Substitutions in a minibinder against a toxin-activating lysine-acyltransferase

The target was a toxin-activating lysine-acyltransferase from Rhodobacterales.

Target sequence: MRARGALEPLLAESILIDGDNPGAERLRQMGELTYLFFRNPIFANLPLHQARRQIQPPVDLDQFVIFRDGERPRAAITWAFLSEAAEARFLAAKPLEPREWRSGTRMWVMDMISTFPNSGGAKAARWFLNSIPGHVQRLSWIRAGGDSGSRKRLDLTREDGCWHLAAICKIDLKEQ

Starting binder sequence: MTREELEEKYLALQVELNFLAMEYYVRTGDDDPLSKEVEDVALDEDDRELLEAFLAIMRELAR

Backbone model:
């Protein structure tokens, strides 16, 4: 059957980490995170399957936090714990499978979205860094390095309970 | 540049500023990078360009 062969790869890619029956709270969290992502033009212009791969895995794994002003969502941070192999794929600009978001011990901040004015996002970042469990000794992220097409990888390590900036590298990480 | 275009650039740059703010907090213990001199917050010339672009957009939006 022709349709069966074409559907099996699609069904495998659509498998939810928590299965097919999320609760009402999980659905609300998905909606809030999607809302915040879509407020930002970087994310609003992504193909839908790509946006799904950035939003759904962290929600399914509880690897996100939403910051609020009262009851209004204003910012979010998502993260992954990568294996060596998953990290290599990520650094090669290849898409991560949903299960790879919790494949190892290498913690990465994946996305950081804020609509807070001024330095409100910085206060959310402070809370996040202070909330990371003590056994996590490494943290990394990639951000823009100034001009278009330039990226920086930042690596942090923990010493005596405090985060320290261990390395900064310019990289040519181009998203596809 | 229209106000709508400025607002879109503001939101796009804000993502990068949030990461830079996390870095500034790690370096200094201070969570208010926008009140500081650009040279104190930026790690290199690329960061300085990013911060100056963002501050210029903030000034235009405040007009």
């Amino acid at each position: 059957m022709r349709a069966r062969g074409a559907l099996e790869p699609l069904l495998a890619e659509s498998i939810l980490i928590d299965g097919d029956n999320p609760g009402a709270e999980r659905l609300r969290q998905m909606g809030e995170l999607t809302y915040l992502f879509f407020r930002n033009p970087i994310f609003a212009n992504l193909p839908l399957h790509q946006a799904r791969r950035q939003i759904q895995p962290p929600v399914d794994l509880d690897q996100f936090v939403i910051f609020r002003d009262g009851e209004r969502p204003r910012a979010a941070i998502t993260w992954a714990f990568l294996s060596e192999a998953a990290e290599a794929r990520f650094l090669a600009a290849k898409p991560l499978e949903p299960r790879e978001w919790r494949s190892g011990t290498r913690m990465w901040v994946m996305d950081m979205i804020s609509t807070f004015p001024n330095s409100g996002g910085a206060k959310a970042a402070r809370w996040f860094l202070n909330s990371i469990p003590g056994h996590v000794q490494r943290l990394s992220w990639i951000r823009a390095g100034g001009d278009s097409g330039s990226r920086k990888r930042l690596d942090l390590t923990r010493e005596d309970g405090c985060w320290h900036l261990a390395a900064i590298c310019k990289i040519d990480l181009k998203e596809q | 540049m229209t106000r709508e275009e400025l607002e879109e650039k503001y939101l796009a740059l804000q993502v990068e500023l949030n990461f830079l703010a996390m870095e500034y907090y790690v370096r200094t213990g201070d969570d208010d990078p926008l009140s500081k001199e650009v040279e104190d917050v930026a790690l290199d010339e690329d960061d300085r360009e990013l911060l100056e672009a963002f501050l210029a957009i903030m000034r235009e939006l405040a007009r």

Every structure and outcome here was predicted by computer, and none has been tested at the bench.

Making Q14K in the binder raised predicted binding. The glutamine, in the first helix, had hydrogen-bonded to the backbone of target F116, and the lysine did the same. Nearby, binder A12 shifted from target I42 to P41, and binder V15 met target N40. A charged amine may suit that backbone better than a neutral amide, or the helix may have seated better. This mutant became the running best.

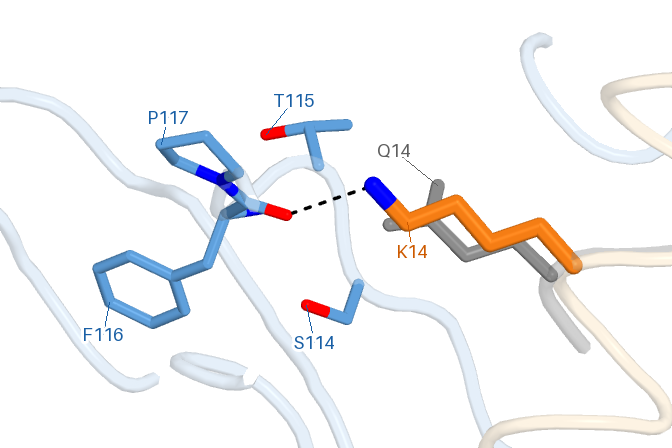
Q14K beside target S114, T115, F116 and P117, with the old side chain gray, the new one orange and target residues blue. Only one of the repeated predictions is pictured each time, with dashes for its possible hydrogen bonds; the text counts only contacts that most of the models share.

With D44E in the sequence, predicted affinity was about the same. This position lies in the binder's loop, and either acid formed a salt bridge with target K152, so the extra length appeared to be tolerated. Binder D46 switched its own salt bridge from target K170 to K152. The running best kept D44.

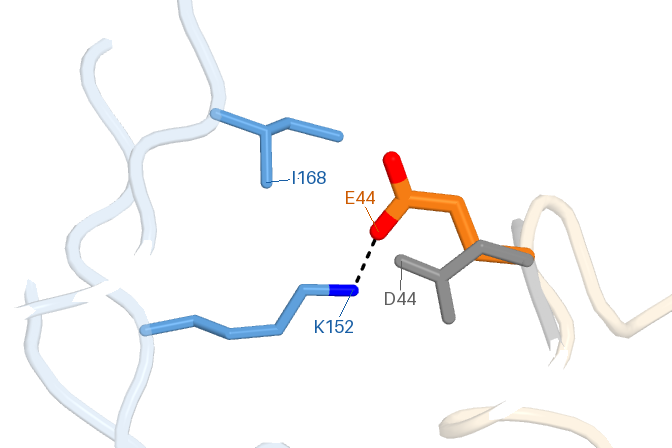
D44E with target K152 and I168.

The D47E mutant was predicted to bind about as tightly as the running best. In the binder's second helix, the aspartate had paired with both R143 and K152 of the target, whereas the glutamate paired only with R143. Binder D44 picked up R143 and D46 picked up K152, suggesting that these neighboring acids could cover for one another. The substitution was not kept.

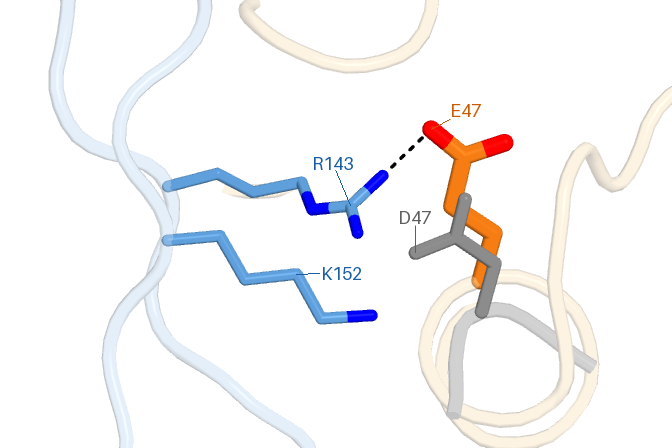
D47E with target R143 and K152.

Modelling E23L with Y25L suggested poorer binding. Both positions are in the first helix. E23 had made a hydrogen bond to target W141 and a salt bridge to R143, and leucine offered only nonpolar contact with L154 and L165. At position 25, leucine still touched target R126 and met A125, but lost the tyrosine's contact with L129 and hydrogen bond to N130. Either loss of polar bonding could have been responsible, and both substitutions were dropped.

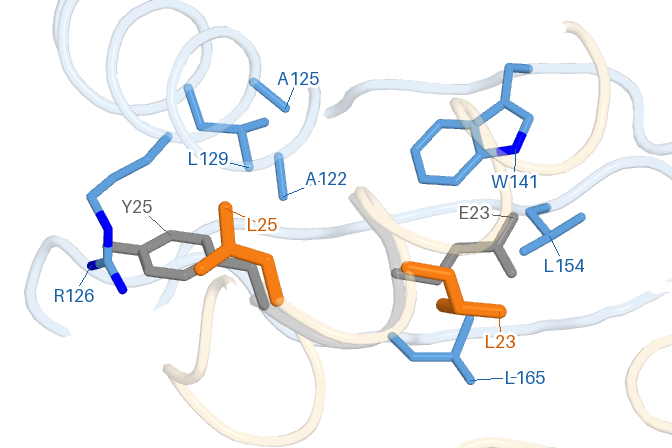
E23L and Y25L among target A122, A125, R126, L129, W141, L154 and L165.

Putting D32Y into the binder's loop sharply lowered predicted binding. The aspartate had hydrogen-bonded to target S119, while the tyrosine merely grazed A122. Next door, binder D31 lost its salt bridge to target K123. A small hydrogen-bond acceptor at position 32 probably helped hold this stretch of loop in place, and D32 stayed.

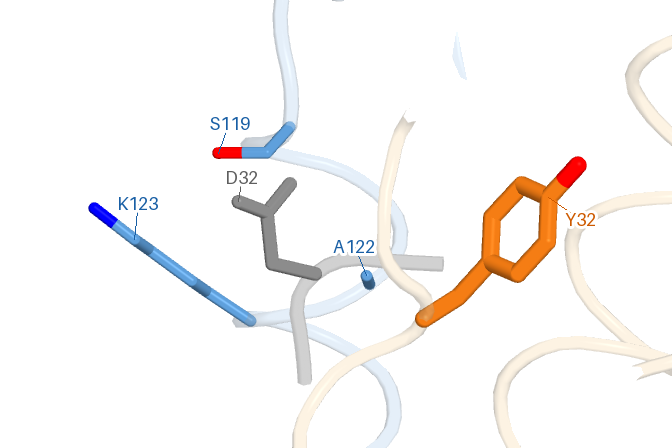
D32Y with target S119, A122 and K123.

Once F19Y and L34V were in the sequence, predicted affinity was higher. In the first helix, Y19 kept the phenylalanine's contacts with target M112, W141 and R143, though not with V109, and showed no new hydrogen bond. In the loop, V34 lay against target N118 and made a backbone hydrogen bond to S119, just as leucine had. The notable gain was at binder N18, which left target M112 to hydrogen-bond to the backbone of S114. That may have helped, but neither substitution could be credited alone. Both joined K14 in the new running best.

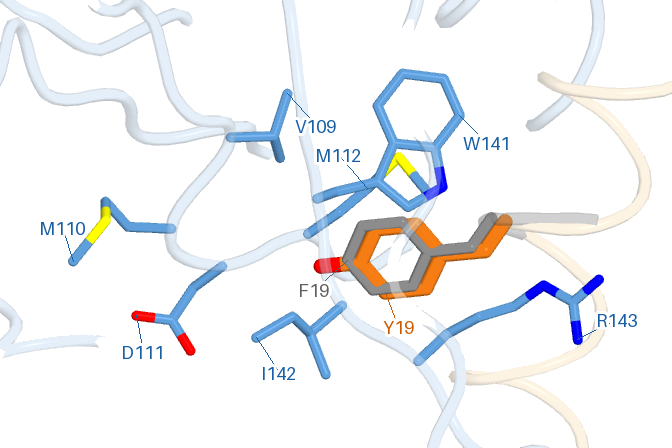
F19Y against target V109, M112, W141, R143 and their neighbors.

The mutant combining L20Y and E23N was expected to bind far less tightly than the running best. In the first helix, L20 had rested against target R143, which the bulkier tyrosine hardly reached. The short, neutral N23 kept contact with target L154 but lost the glutamate's bonds to W141 and R143. Loosening the hold on R143 from both positions plausibly explained the drop, though their shares were unknown. Neither was carried forward.

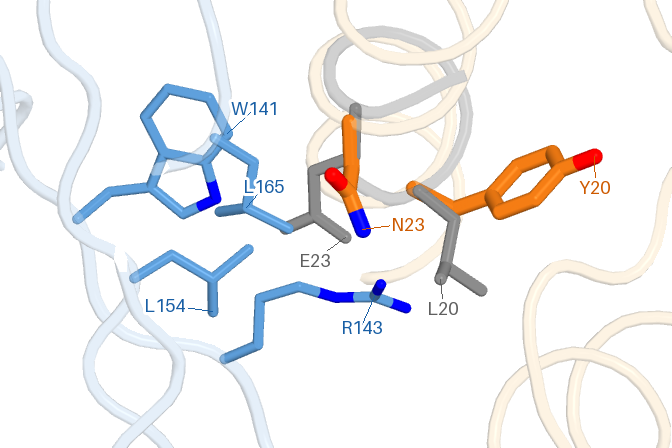
L20Y and E23N with target W141, R143, L154 and L165.

Predictions for D31V with D46Q pointed to weaker binding. In the loop, V31 still touched target A122, K123 and R126, but the salt bridges to K123 and R126 were gone, as was a backbone hydrogen bond to K123. In the second helix, Q46 stayed against target G145 without the salt bridge to K170. Each substitution removed an acid facing basic residues, a likely cost, and the pair was set aside.

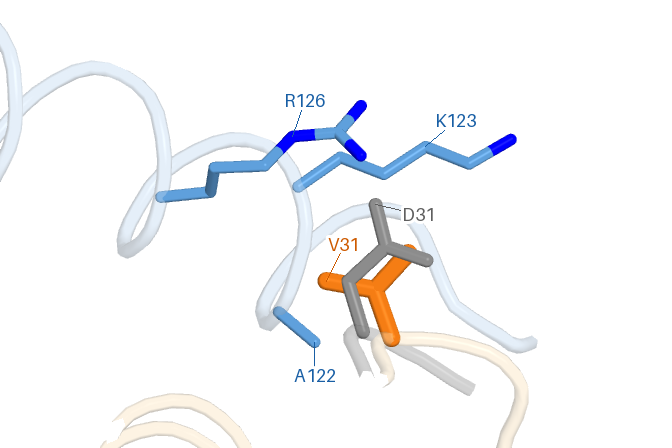
D31V with target A122, K123 and R126.

Making Y19F and D31E together cut predicted binding steeply. F19 regained contact with target V109, while binder N18 lost its bond to target S114. E31 kept the negative charge but engaged only target R126, letting go of A122 and K123, and binder P33 and V34 also lost interactions. The loop may need the shorter reach of aspartate, although the simultaneous reversal at position 19 prevented a clean assignment. The running best was unchanged.

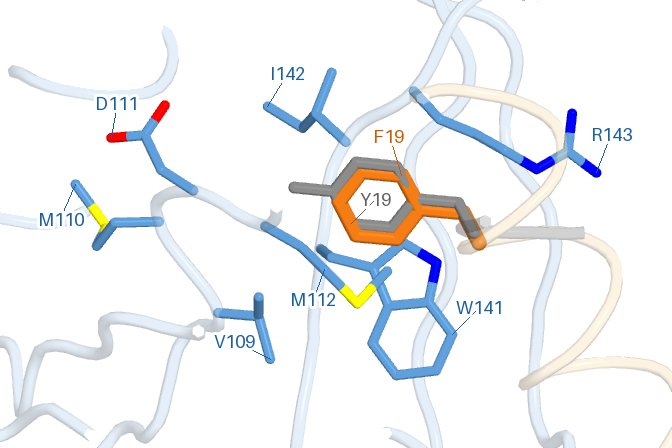
Y19F against target V109, M112, W141, R143 and their neighbors.

With D32V and V34Y in the loop, predicted affinity was much lower. V32 could not make the aspartate's hydrogen bond to target S119 and only brushed A122. Y34 gained a hydrogen bond to the backbone of target N118 but lost the backbone bond to S119. The result agreed with D32Y in suggesting that the hold on S119 mattered, though either substitution could have contributed. Both were discarded.

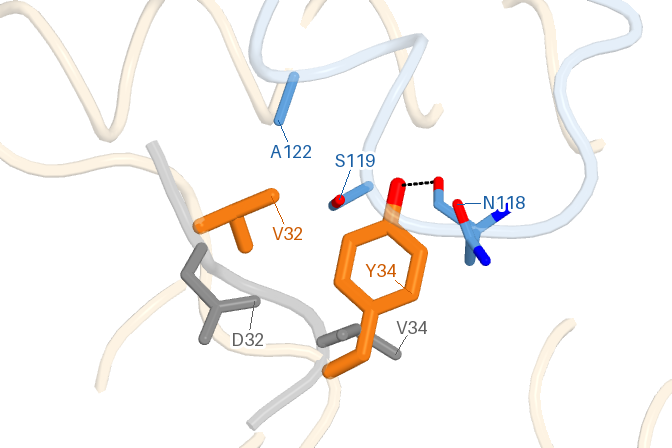
D32V and V34Y with target N118, S119 and A122.

Taken alone, R27W was predicted to bind much more weakly than the running best. The arginine, late in the first helix, had lain against target L165, whereas the tryptophan found no stable partner. Binder N18 also lost its bond to target S114. A flexible chain may reach L165 where a rigid ring cannot, but these changes only partly accounted for so large a drop. R27 was retained.

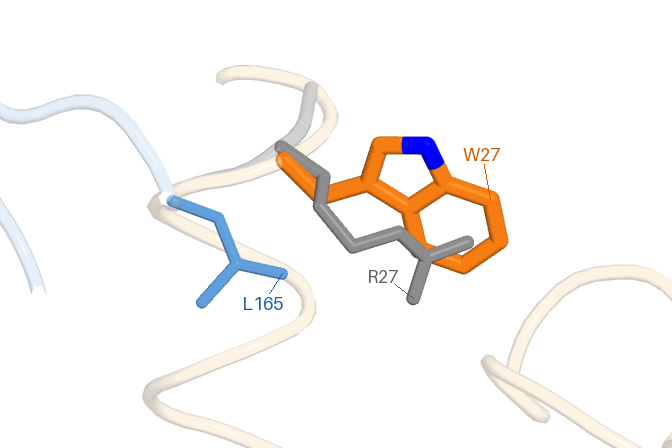
R27W with target L165.

Modelling L43D suggested essentially unchanged binding. This loop leucine had touched target L165 and I168, and the aspartate made only glancing contact with I168. Since replacing a hydrophobic side chain with a charged one had so little effect, that contact probably contributed little. The running best kept L43.

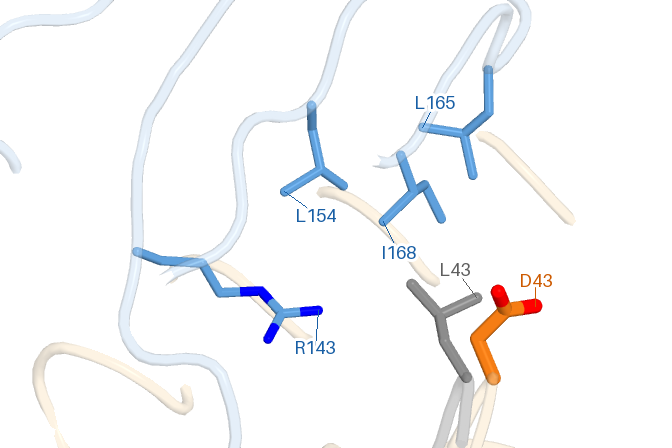
L43D with target R143, L154, L165 and I168.

Introducing N18Y into the first helix lowered predicted binding. The tyrosine spread across target M112, I113, S114 and G121, but gave up the asparagine's hydrogen bond to the S114 backbone. A well-placed polar bond was apparently worth more here than broader contact from a large ring, and N18 stayed.

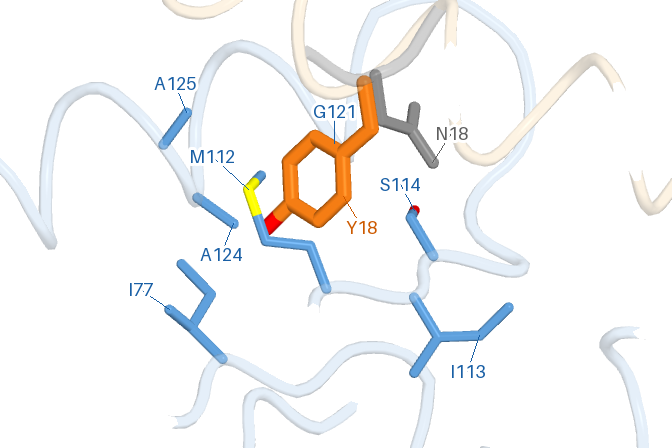
N18Y with target M112, I113, S114, G121 and surrounding residues.

With E8R and Y19M in the first helix, predicted affinity fell. Position 8 was peripheral either way: glutamate skimmed target P41, and arginine skimmed P41 and N45. M19 kept target W141 and R143 but lost M112, and the bond from binder N18 to target S114 disappeared. Loss of the aromatic ring seemed the likelier cause, although it was not tested alone. Neither substitution was kept.

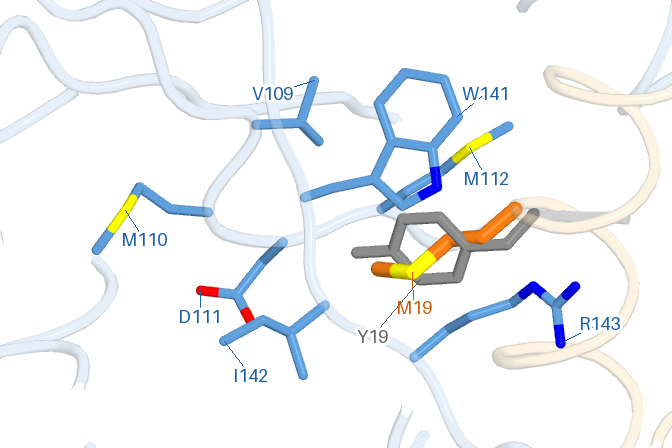
Y19M against target V109, M112, W141, R143 and their neighbors.

The K14Q mutant, which restored the starting residue, was expected to bind far less tightly than the running best. Glutamine again hydrogen-bonded to the backbone of target F116, so the mere presence of that bond did not explain the difference. However, binder A12, V15 and N18 lost their interactions with target P41, N40 and S114, respectively. This supported the idea that lysine helped seat the helix, and K14 remained.

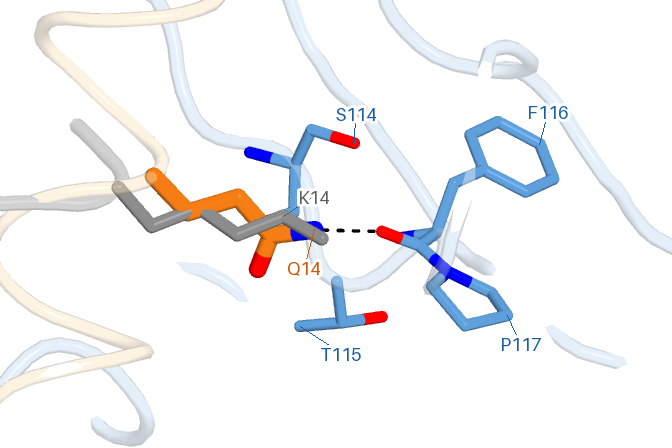
K14Q beside target S114, T115, F116 and P117.

Predictions for L20I with D44Y indicated much poorer binding. I20 lay against target R143 as leucine had, while Y44 exchanged the salt bridge to target K152 for contact with I168. Binder L11 and A12 lost target P41, and N18 lost its bond to S114. The missing acid could have mattered, since glutamate had been tolerated there, but so could a beta-branched residue in the helix. Both substitutions were dropped.

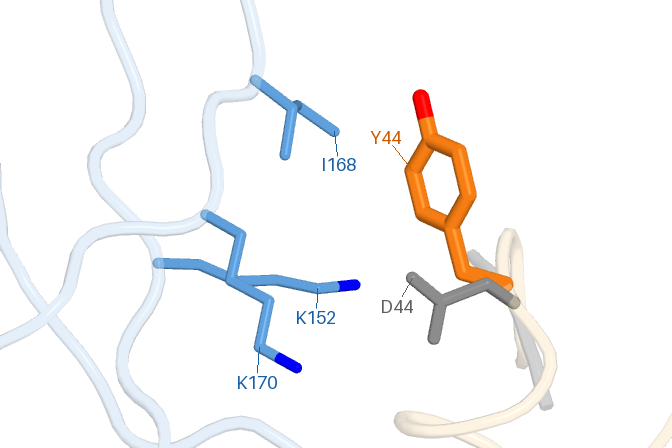
D44Y with target K152, I168 and K170.

Making E23P greatly reduced predicted binding. Proline still touched target W141 and L154, but made neither the hydrogen bond to W141 nor the salt bridge to R143. Binder E16 paired with R143 instead, evidently without making up the loss. Proline may also have strained the helix, though the leucine and asparagine mutants had lost the same bonds and also fared worse. E23 was kept.

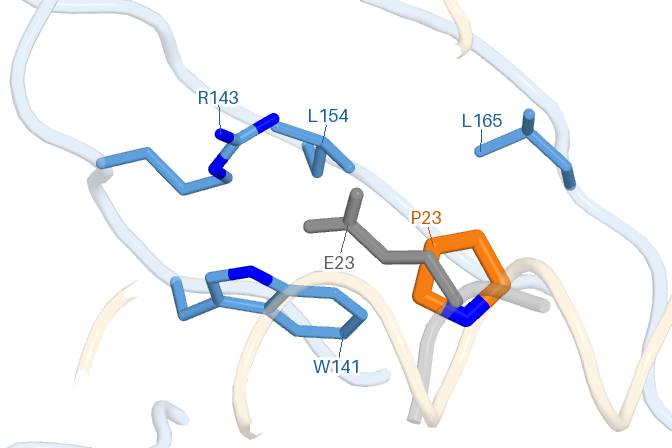
E23P with target W141, R143, L154 and L165.

Once L43H was in the loop, predicted affinity was much as before. Histidine kept contact with target I168 and lost L165, with no changes seen elsewhere. Together with L43D, this suggested a position fairly indifferent to side-chain chemistry. The running best stood.

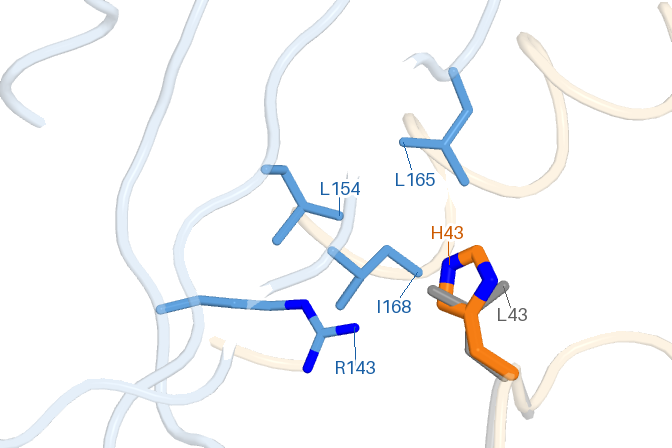
L43H with target R143, L154, L165 and I168.

On its own, Y25R was predicted to bind far more weakly than the running best. The tyrosine had lain against target R126 and L129 and hydrogen-bonded to N130. Arginine kept only the R126 contact, placing like charges close together, and binder A21 and D31 lost contact with target A122. Repulsion probably compounded the loss of the ring and its hydroxyl, and Y25 stayed.

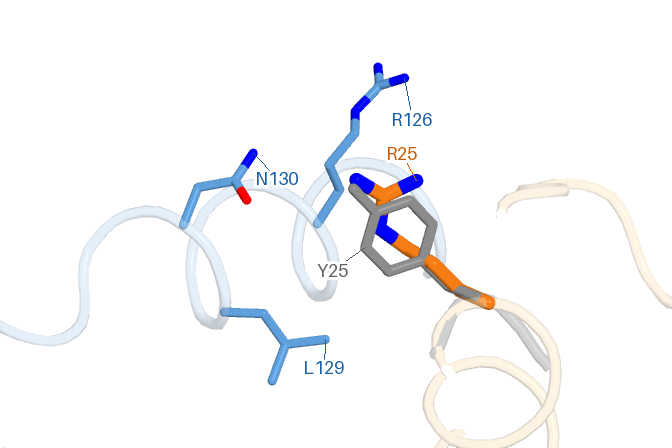
Y25R with target R126, L129 and N130.

The best design overall carried Q14K, F19Y and L34V. It was predicted to bind far better than the starting design, and its interface was modelled with confidence.

Final binder sequence: MTREELEEKYLALKVELNYLAMEYYVRTGDDDPVSKEVEDVALDEDDRELLEAFLAIMRELAR

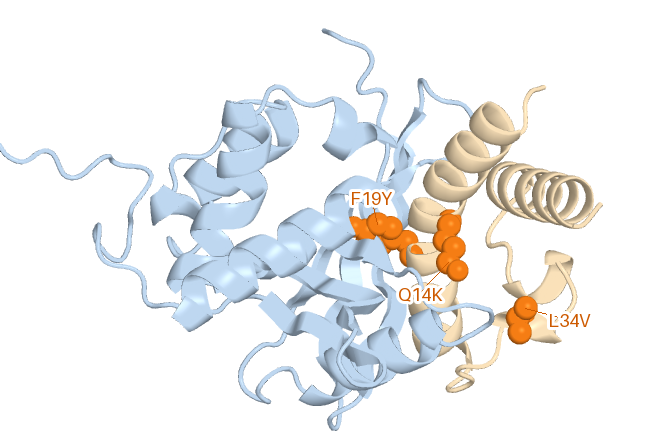
The final complex, with the target pale blue, the binder pale orange and side chains that differ from the start shown as orange spheres.

The predictions favor a binder whose first helix combines nonpolar contact with well-placed polar bonds. They favor lysine at position 14 for the target's F116 backbone, asparagine at 18 for the S114 backbone, and an aromatic ring at 19 against M112, W141 and R143. Tyrosine at 19 was adopted only together with valine at 34, so their separate merits remain open. Further along, they favor glutamate at 23 for target W141 and R143, tyrosine at 25 for R126, L129 and N130, and arginine over tryptophan at 27. Binder M22 and V26 supply hydrophobic contact around target W141 and W163, respectively, but were never varied.

Beyond that helix, the predictions favor acids facing the target's basic residues and its S119. Aspartate appears best suited at binder position 31, opposite K123 and R126, and at 32, opposite S119, although the evidence at 31 came only from paired substitutions. The acids at 44, 46 and 47 face target R143, K152 and K170, with glutamate tolerated at 44 and 47, while position 43 accepts quite different side chains. The changes to avoid, on these predictions, are bulky rings at 18, 27 or 32, a positive charge beside target R126, proline at 23, and trading the interface's hydrogen bonds or salt bridges for nonpolar contact alone.